# Reading the interface of a minibinder for probable N-acetyltransferase 14

The starting design is a 92-residue minibinder directed at probable N-acetyltransferase 14 from Chloroflexota, possibly a single domain of that protein.

Target sequence: MQESRFATGNSQLIIRDFQTDDQSLARELILSGLREHWGDAFAGVFLVALAGERLVGTGALIPERPGVARIARMSVAADMRRHGVGRQILQTLCSRARERGCQKIILETTSTWEGAAAFYRDFGFKVIGAWDGDTHFELQVRCT

Starting binder: DDDDEIEIIEITPTFSGDLISIEITRGDYTLIIYADLNNEDDEAEVEYDKNSGPNSEKVEQAKELAFDFLDFLLNDDDFEKFIDKLEEFIKQ

The binder's first strand pairs with a target strand, with backbone hydrogen bonds running from binder E7, I9 and I11 to target L50, V48 and F46. Its first helix lies against target R27, I30, L31, L34 and F46, while its second reaches target E53, L55 and T58.

All structures and effects described here are model predictions, untested by experiment. Each variant is built on, and compared with, the best design so far, called the template. Changes always name binder residues.

## E7I + T14V + L37V + F69W

Binder E7 pairs with the backbone of target L50, L37 touches target L31, and F69 rests on target F46; T14 has no stable contact. How does this set of hydrophobic replacements fare?

Prediction: It badly underperforms in silico, and the model cannot place the binder reliably. Tryptophan might crowd target F46, or the shorter valine might lose target L31, but no single change can be blamed.

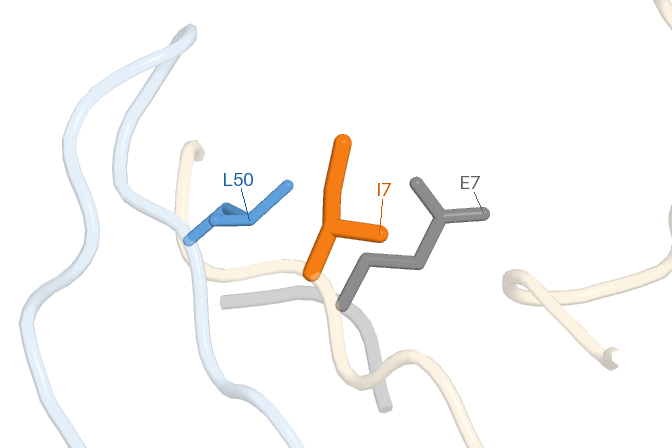
E7I beside target L50, with the old side chain gray, the new one orange and target residues blue. Throughout, dashed lines are the polar contacts of just the one model drawn; only those that persist from model to model count as bonds in the text.

## I6Y + E87I

Binder I6 sits against target A51, V85 and Q88, while E87 only grazes target E53 and L55. What follows from an aromatic ring at the first site and a hydrocarbon at the second?

Prediction: The pair is predicted to improve binding and becomes the template. Y6 keeps target A51 and V85, and I87 packs against target L50 and E53. As the pose moves, binder D4 hydrogen-bonds to target H83 and binder I8 meets target Q88. Replacing an acid near target E53 plausibly relieves repulsion while covering nonpolar surface, though either change could be responsible.

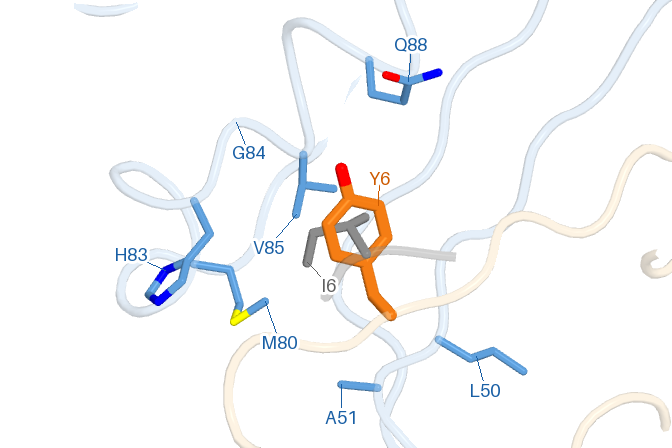
I6Y near target A51, V85 and Q88, with the old binder overlaid on the new pose.

## E10Y + F67I

Binder E10 lies across target V45, L47 and R96, forming a salt bridge with the arginine. F67 has no consistent contact in this template. Do these changes help or hurt?

Prediction: They are expected to hurt. Y10 touches target L47, T92 and R96 but gives up V45 and the salt bridge, and I67 finds no partner. Binder P13 also loses a backbone hydrogen bond to target G44, so the bulky ring may disturb the strand pairing.

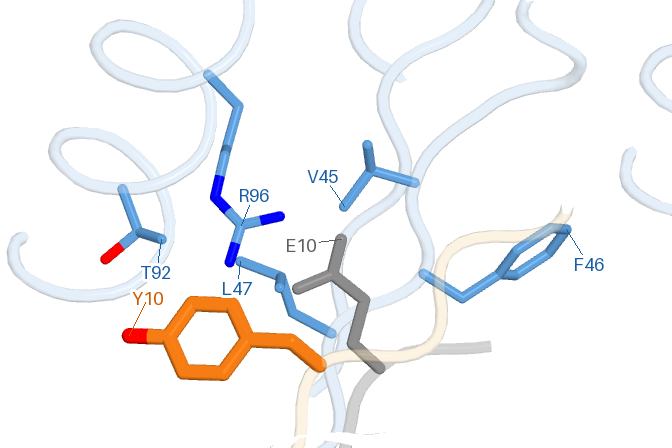
E10Y among target V45, L47, T92 and R96.

## E7V + A44P

Binder E7 bonds to target L50 through its backbone, and A44 sits in a loop with no lasting target contact. What do valine and proline do here?

Prediction: The variant underperforms in silico. V7 keeps the backbone bond and P44 stays unengaged, so local contacts offer no explanation. The binder does shift: its F72 leaves target F46 for R27 and I30, and its P13 loses the bond to target G44, although its F15 gains one to target D40.

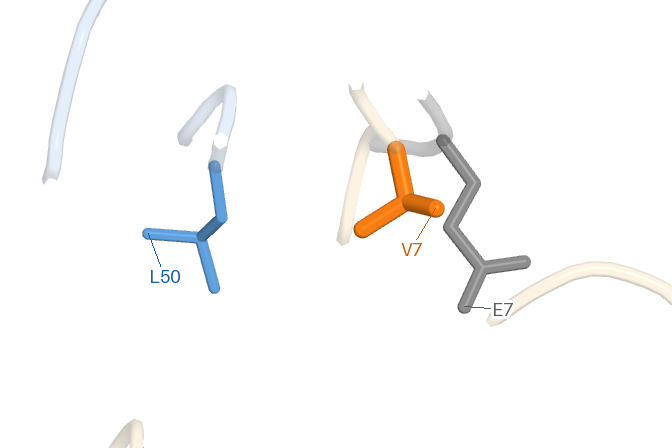
E7V beside target L50, with the old binder superimposed on the new pose.

## F15I + D71Y

Binder F15 now touches target F42, while D71, on the first helix, has no regular partner. What happens when one ring is removed and another added?

Prediction: This combination outperforms in silico and is carried forward. I15 contacts target L34 and F42, adding a backbone hydrogen bond to the latter, and Y71 rests on target I30. In the adjusted pose, binder L74 meets target L34, and binder Y6 and G17 hydrogen-bond to target Q88 and D40, respectively. Fuller coverage of the target's hydrophobic helix face is a likely reason.

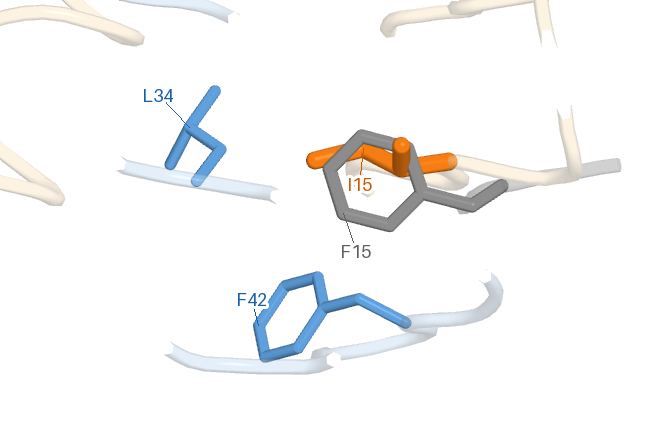
F15I with target L34 and F42, the old binder laid over the new pose.

## Q61L + L73M

Binder L73 nestles against target L34, W38 and F46; Q61 makes no stable contact. How does the interface respond to leucine at 61 and methionine at 73?

Prediction: Computed binding is about the same, and the template stays. M73 keeps target W38 and exchanges L34 and F46 for F42, while L61 remains unengaged and binder L86 gains target V48. Flexible methionine seems to swap one set of hydrophobic contacts for a comparable one.

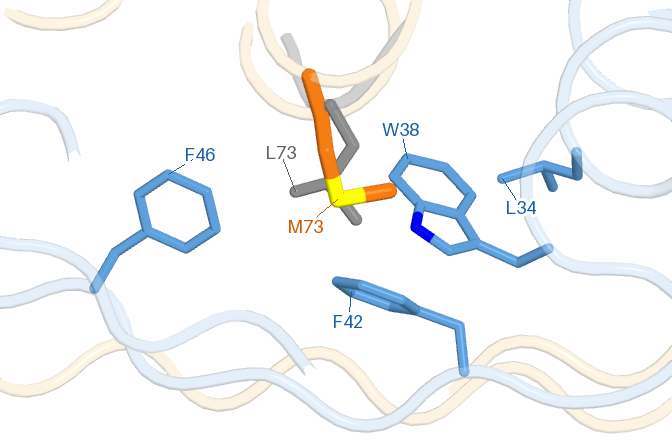
L73M among target L34, W38, F42 and F46.

## Y6F + E10Q + D36S + D42T

Binder Y6 hydrogen-bonds to target Q88, E10 and D42 form salt bridges with target R96 and R27, and D36 has no settled contact. What is the effect of removing a hydroxyl and three negative charges?

Prediction: The variant performs on a par with the template in silico and is not adopted. F6 preserves the packing on target A51, V85 and Q88, and Q10 hydrogen-bonds to target R96. S36 and T42 only brush target L31 and R27, while binder L37 gains target R35. Neither salt bridge appears essential, perhaps because exposed charges are already well solvated.

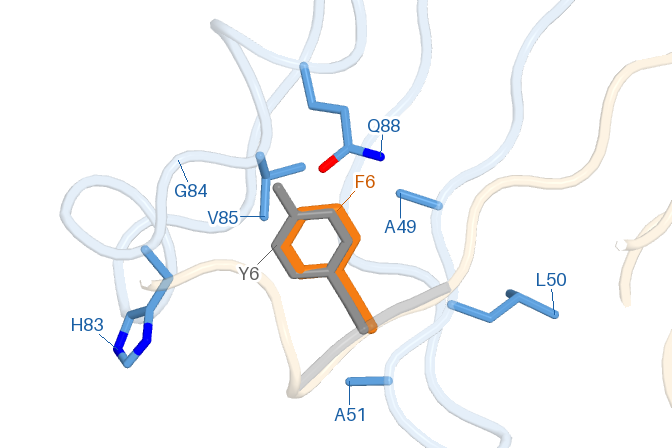
Y6F near target A51, V85 and Q88.

## D1N + I11L + N51P + N75Y

Binder I11 pairs with the backbone of target F46, whereas D1, N51 and N75 have no persistent target contacts. How do these four changes play out?

Prediction: Together they are predicted to improve binding, giving a new template. L11 retains the backbone bond, N1 and P51 make no steady contact, and Y75 hydrogen-bonds to the backbone of target L29. After a shift, binder F67 and L70 pack on target I30, and binder F82 on target F46. Tyrosine's longer reach may help seat the first helix, but its share cannot be separated out.

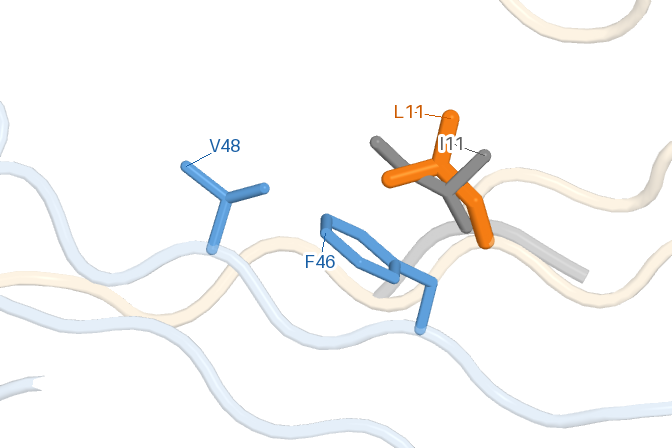
I11L beside target F46 and V48.

## I20W + F69Y + L70I + F72H

Binder I20 touches target L34, L70 touches target I30, and F69 and F72 both lean on target F46, with F72 also reaching target R73. What comes of reshaping these four side chains?

Prediction: The set is expected to hurt severely. Y69 holds on to target F46, but W20 and I70 lose their partners and H72 merely skims target R73. Binder F67 and F79 also slip off target I30 and L55. Despite some new contacts, altered branching and added polarity probably spoil the fit to this hydrophobic surface.

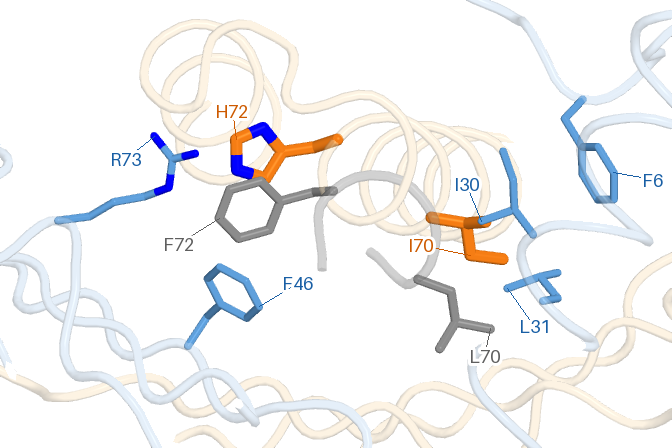
L70I and F72H near target I30, L31, F46 and R73.

## Y6N + F67V + L73A + I87F

Binder Y6 covers target A51, V85 and Q88, F67 covers target R27 and I30, and I87 meets target L50 and E53. L73 has no stable contact in this template. What if three side chains shrink and one grows?

Prediction: The variant underperforms by a wide margin in silico. N6 hydrogen-bonds to target Q88 but loses the packing, V67 disengages, F87 keeps only target L50, and A73 touches target W38. Binder F79 and F82 both leave target F46. The hydrogen bonds seem a poor exchange for the lost nonpolar contact.

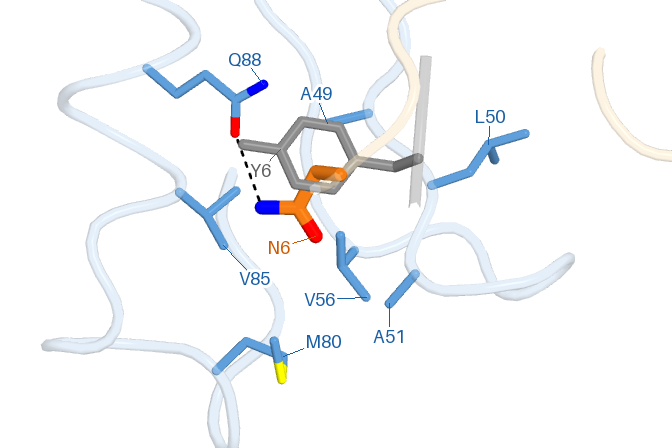
Y6N near target A51, V85 and Q88.

## L11T + L74Y

Binder L11 makes a backbone bond to target F46, and L74 lies against target I30, G33 and L34. How does a hydroxyl-bearing residue at each site fare?

Prediction: The pair is predicted to impair binding sharply. Both new residues keep the same partners, but the pose moves, and binder L70, F79 and I83 lose target I30, L55 and V48, respectively. Tyrosine may be too large for the close approach at target G33, or threonine too polar for its setting.

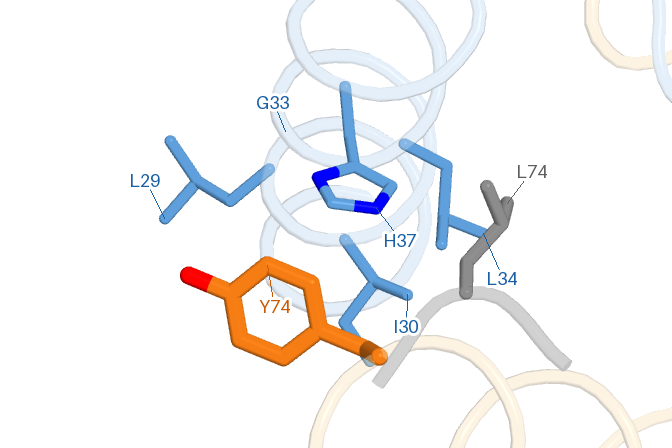
L74Y against target I30, G33 and L34.

## L11Q + I90M

Binder L11 belongs to the paired strand, opposite target F46, while I90 makes only glancing contact with target L50. What do two flexible side chains bring?

Prediction: They are expected to hurt greatly, and no dependable pose emerges. Backbone pairing is possible for glutamine too, so its polar amide may be the difficulty, although I90M could contribute.

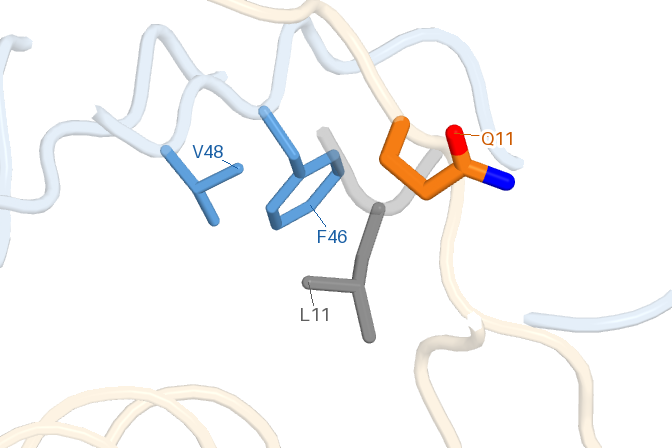
L11Q beside target F46 and V48.

## L11V + E40R + F67L + I83T

Binder L11 bonds to target F46, F67 rests on target R27 and I30, and I83 on target V48 and L55; E40 has no regular partner. What results from three smaller side chains and a charge reversal?

Prediction: The variant underperforms in silico. V11 keeps the backbone bond and R40 finds no partner, but L67 loses target I30 and T83 scarcely reaches target V48 and L55. Binder L70 and F79 shed contacts too. Thinner packing under both binder helices is the likely cost.

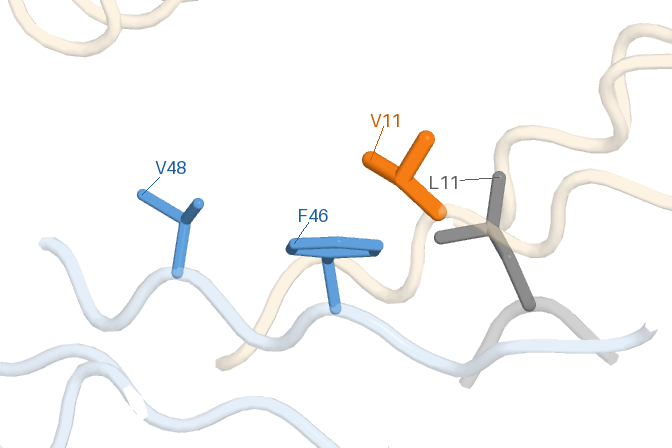
L11V next to target F46 and V48.

## E10Y + G17Y + E80N + F82S

Binder E10 forms its salt bridge with target R96, and F82 packs on target F46 and V48. Neither G17 nor E80 has a lasting contact here. How does this redistribution of aromatic rings turn out?

Prediction: It is predicted to impair binding severely, leaving no trustworthy pose. Serine cannot replace a phenyl ring on a hydrophobic strand, and losing glycine may strain the binder's loop. E10Y also appeared in an earlier underperforming variant, but is never tested alone.

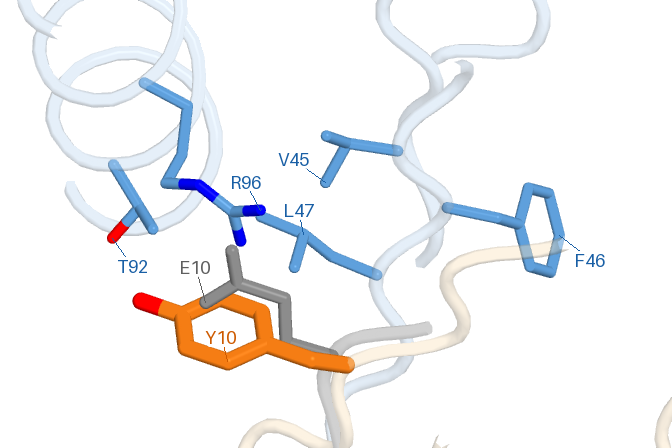
E10Y near target V45, L47 and R96.

## Y6F + F67V + F79V + K81E

Binder Y6 contacts target A51, V85 and Q88, F67 contacts target R27 and I30, and F79 spans target F46, L55 and T58. K81 just brushes target F18. Where does this combination land?

Prediction: It is expected to hurt. F6 keeps target V85 and Q88, V67 and V79 only graze target I30 and F46, and E81 has no stable contact. Since Y6F was tolerated in an earlier combination, the valines' short reach is the likelier cause.

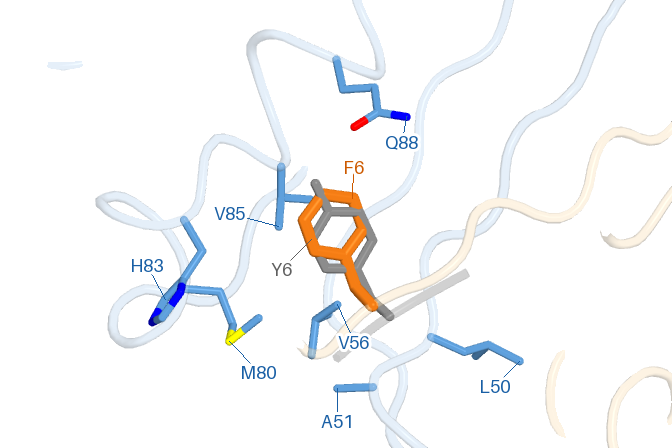
Y6F alongside target A51, V85 and Q88.

## P13R + D78E + E80V + I87E

Binder P13 lightly touches target F42, A43 and G44, and I87 packs on target L50 and E53. D78 and E80 have no consistent partners. What does rearranging the charges do?

Prediction: The variant heavily underperforms in silico, with no reliable placement. I87E restores an acid near target E53, and arginine may suit the nonpolar surroundings of binder position 13 poorly. Without a pose, both explanations are tentative.

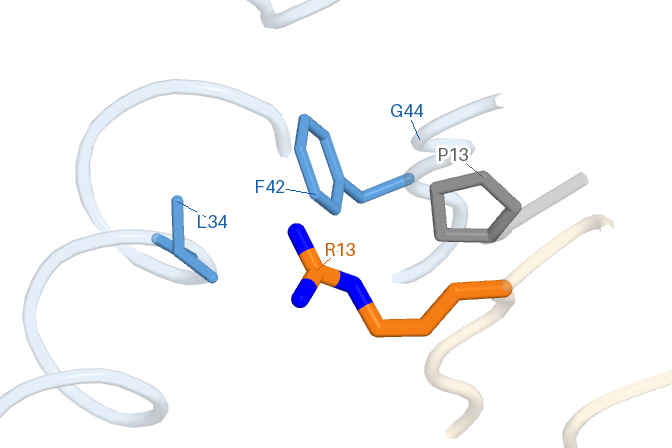
P13R near target L34, F42 and G44.

## I9V + I22V

Binder I9 pairs with the backbone of target V48, while I22 makes no steady target contact. What is the effect of trimming one carbon from each?

Prediction: Modelled binding is essentially unchanged, so the template stands. V9 keeps the backbone bond and V22 remains unengaged. Valine is hydrophobic and strand-friendly like isoleucine, which probably explains the tolerance.

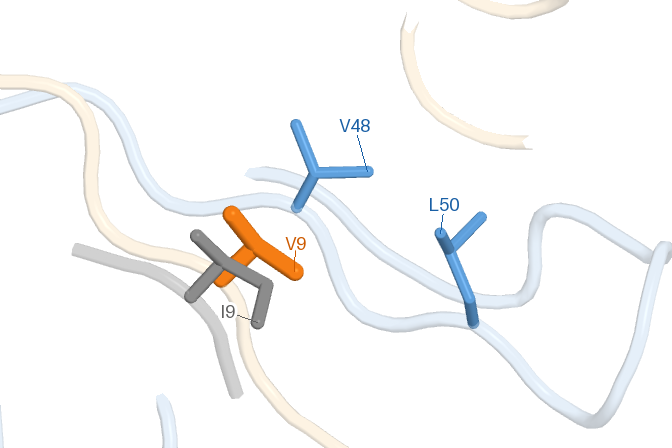
I9V beside target V48 and L50.

## The resulting design

The best design carries D1N + I6Y + I11L + F15I + N51P + D71Y + N75Y + E87I. It far outperforms the start in silico, and its interface is predicted with confidence.

Final binder: NDDDEYEIIELTPTISGDLISIEITRGDYTLIIYADLNNEDDEAEVEYDKPSGPNSEKVEQAKELAFDFLYFLLYDDDFEKFIDKLIEFIKQ

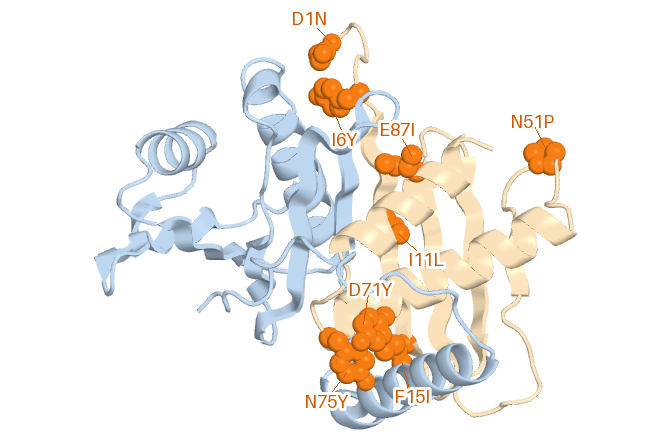
The final complex, with the target pale blue, the binder pale orange and side chains that differ from the start as orange spheres.

## What this target wants from a binder

The predictions favor a paired strand supported by broad hydrophobic packing, though grouped changes leave individual contributions uncertain. Binder positions 7, 9 and 11 supply backbone bonds to target L50, V48 and F46. Isoleucine or valine serves at 9, and leucine or isoleucine at 11. An aromatic ring suits position 6, near target V85, and glutamate or glutamine suits 10, near target R96.

On the target's I30 and L34 face, the predictions favor binder I15, I20, F67, L70, Y71 and L74, with Y75 reaching the backbone of target L29. Target F46 is best covered by phenylalanines at binder 69, 72, 79 and 82. Isoleucines at binder 83 and 87 suit the strand surface formed by target V48, L50 and L55.

The models argue against shrinking these hydrophobic side chains to valine or making them polar, adding bulk at binder 10, 20 or 74, placing a polar residue at 11, and putting an acid at 87. Nonpolar fit appears to matter more than the salt bridges to target R27 and R96.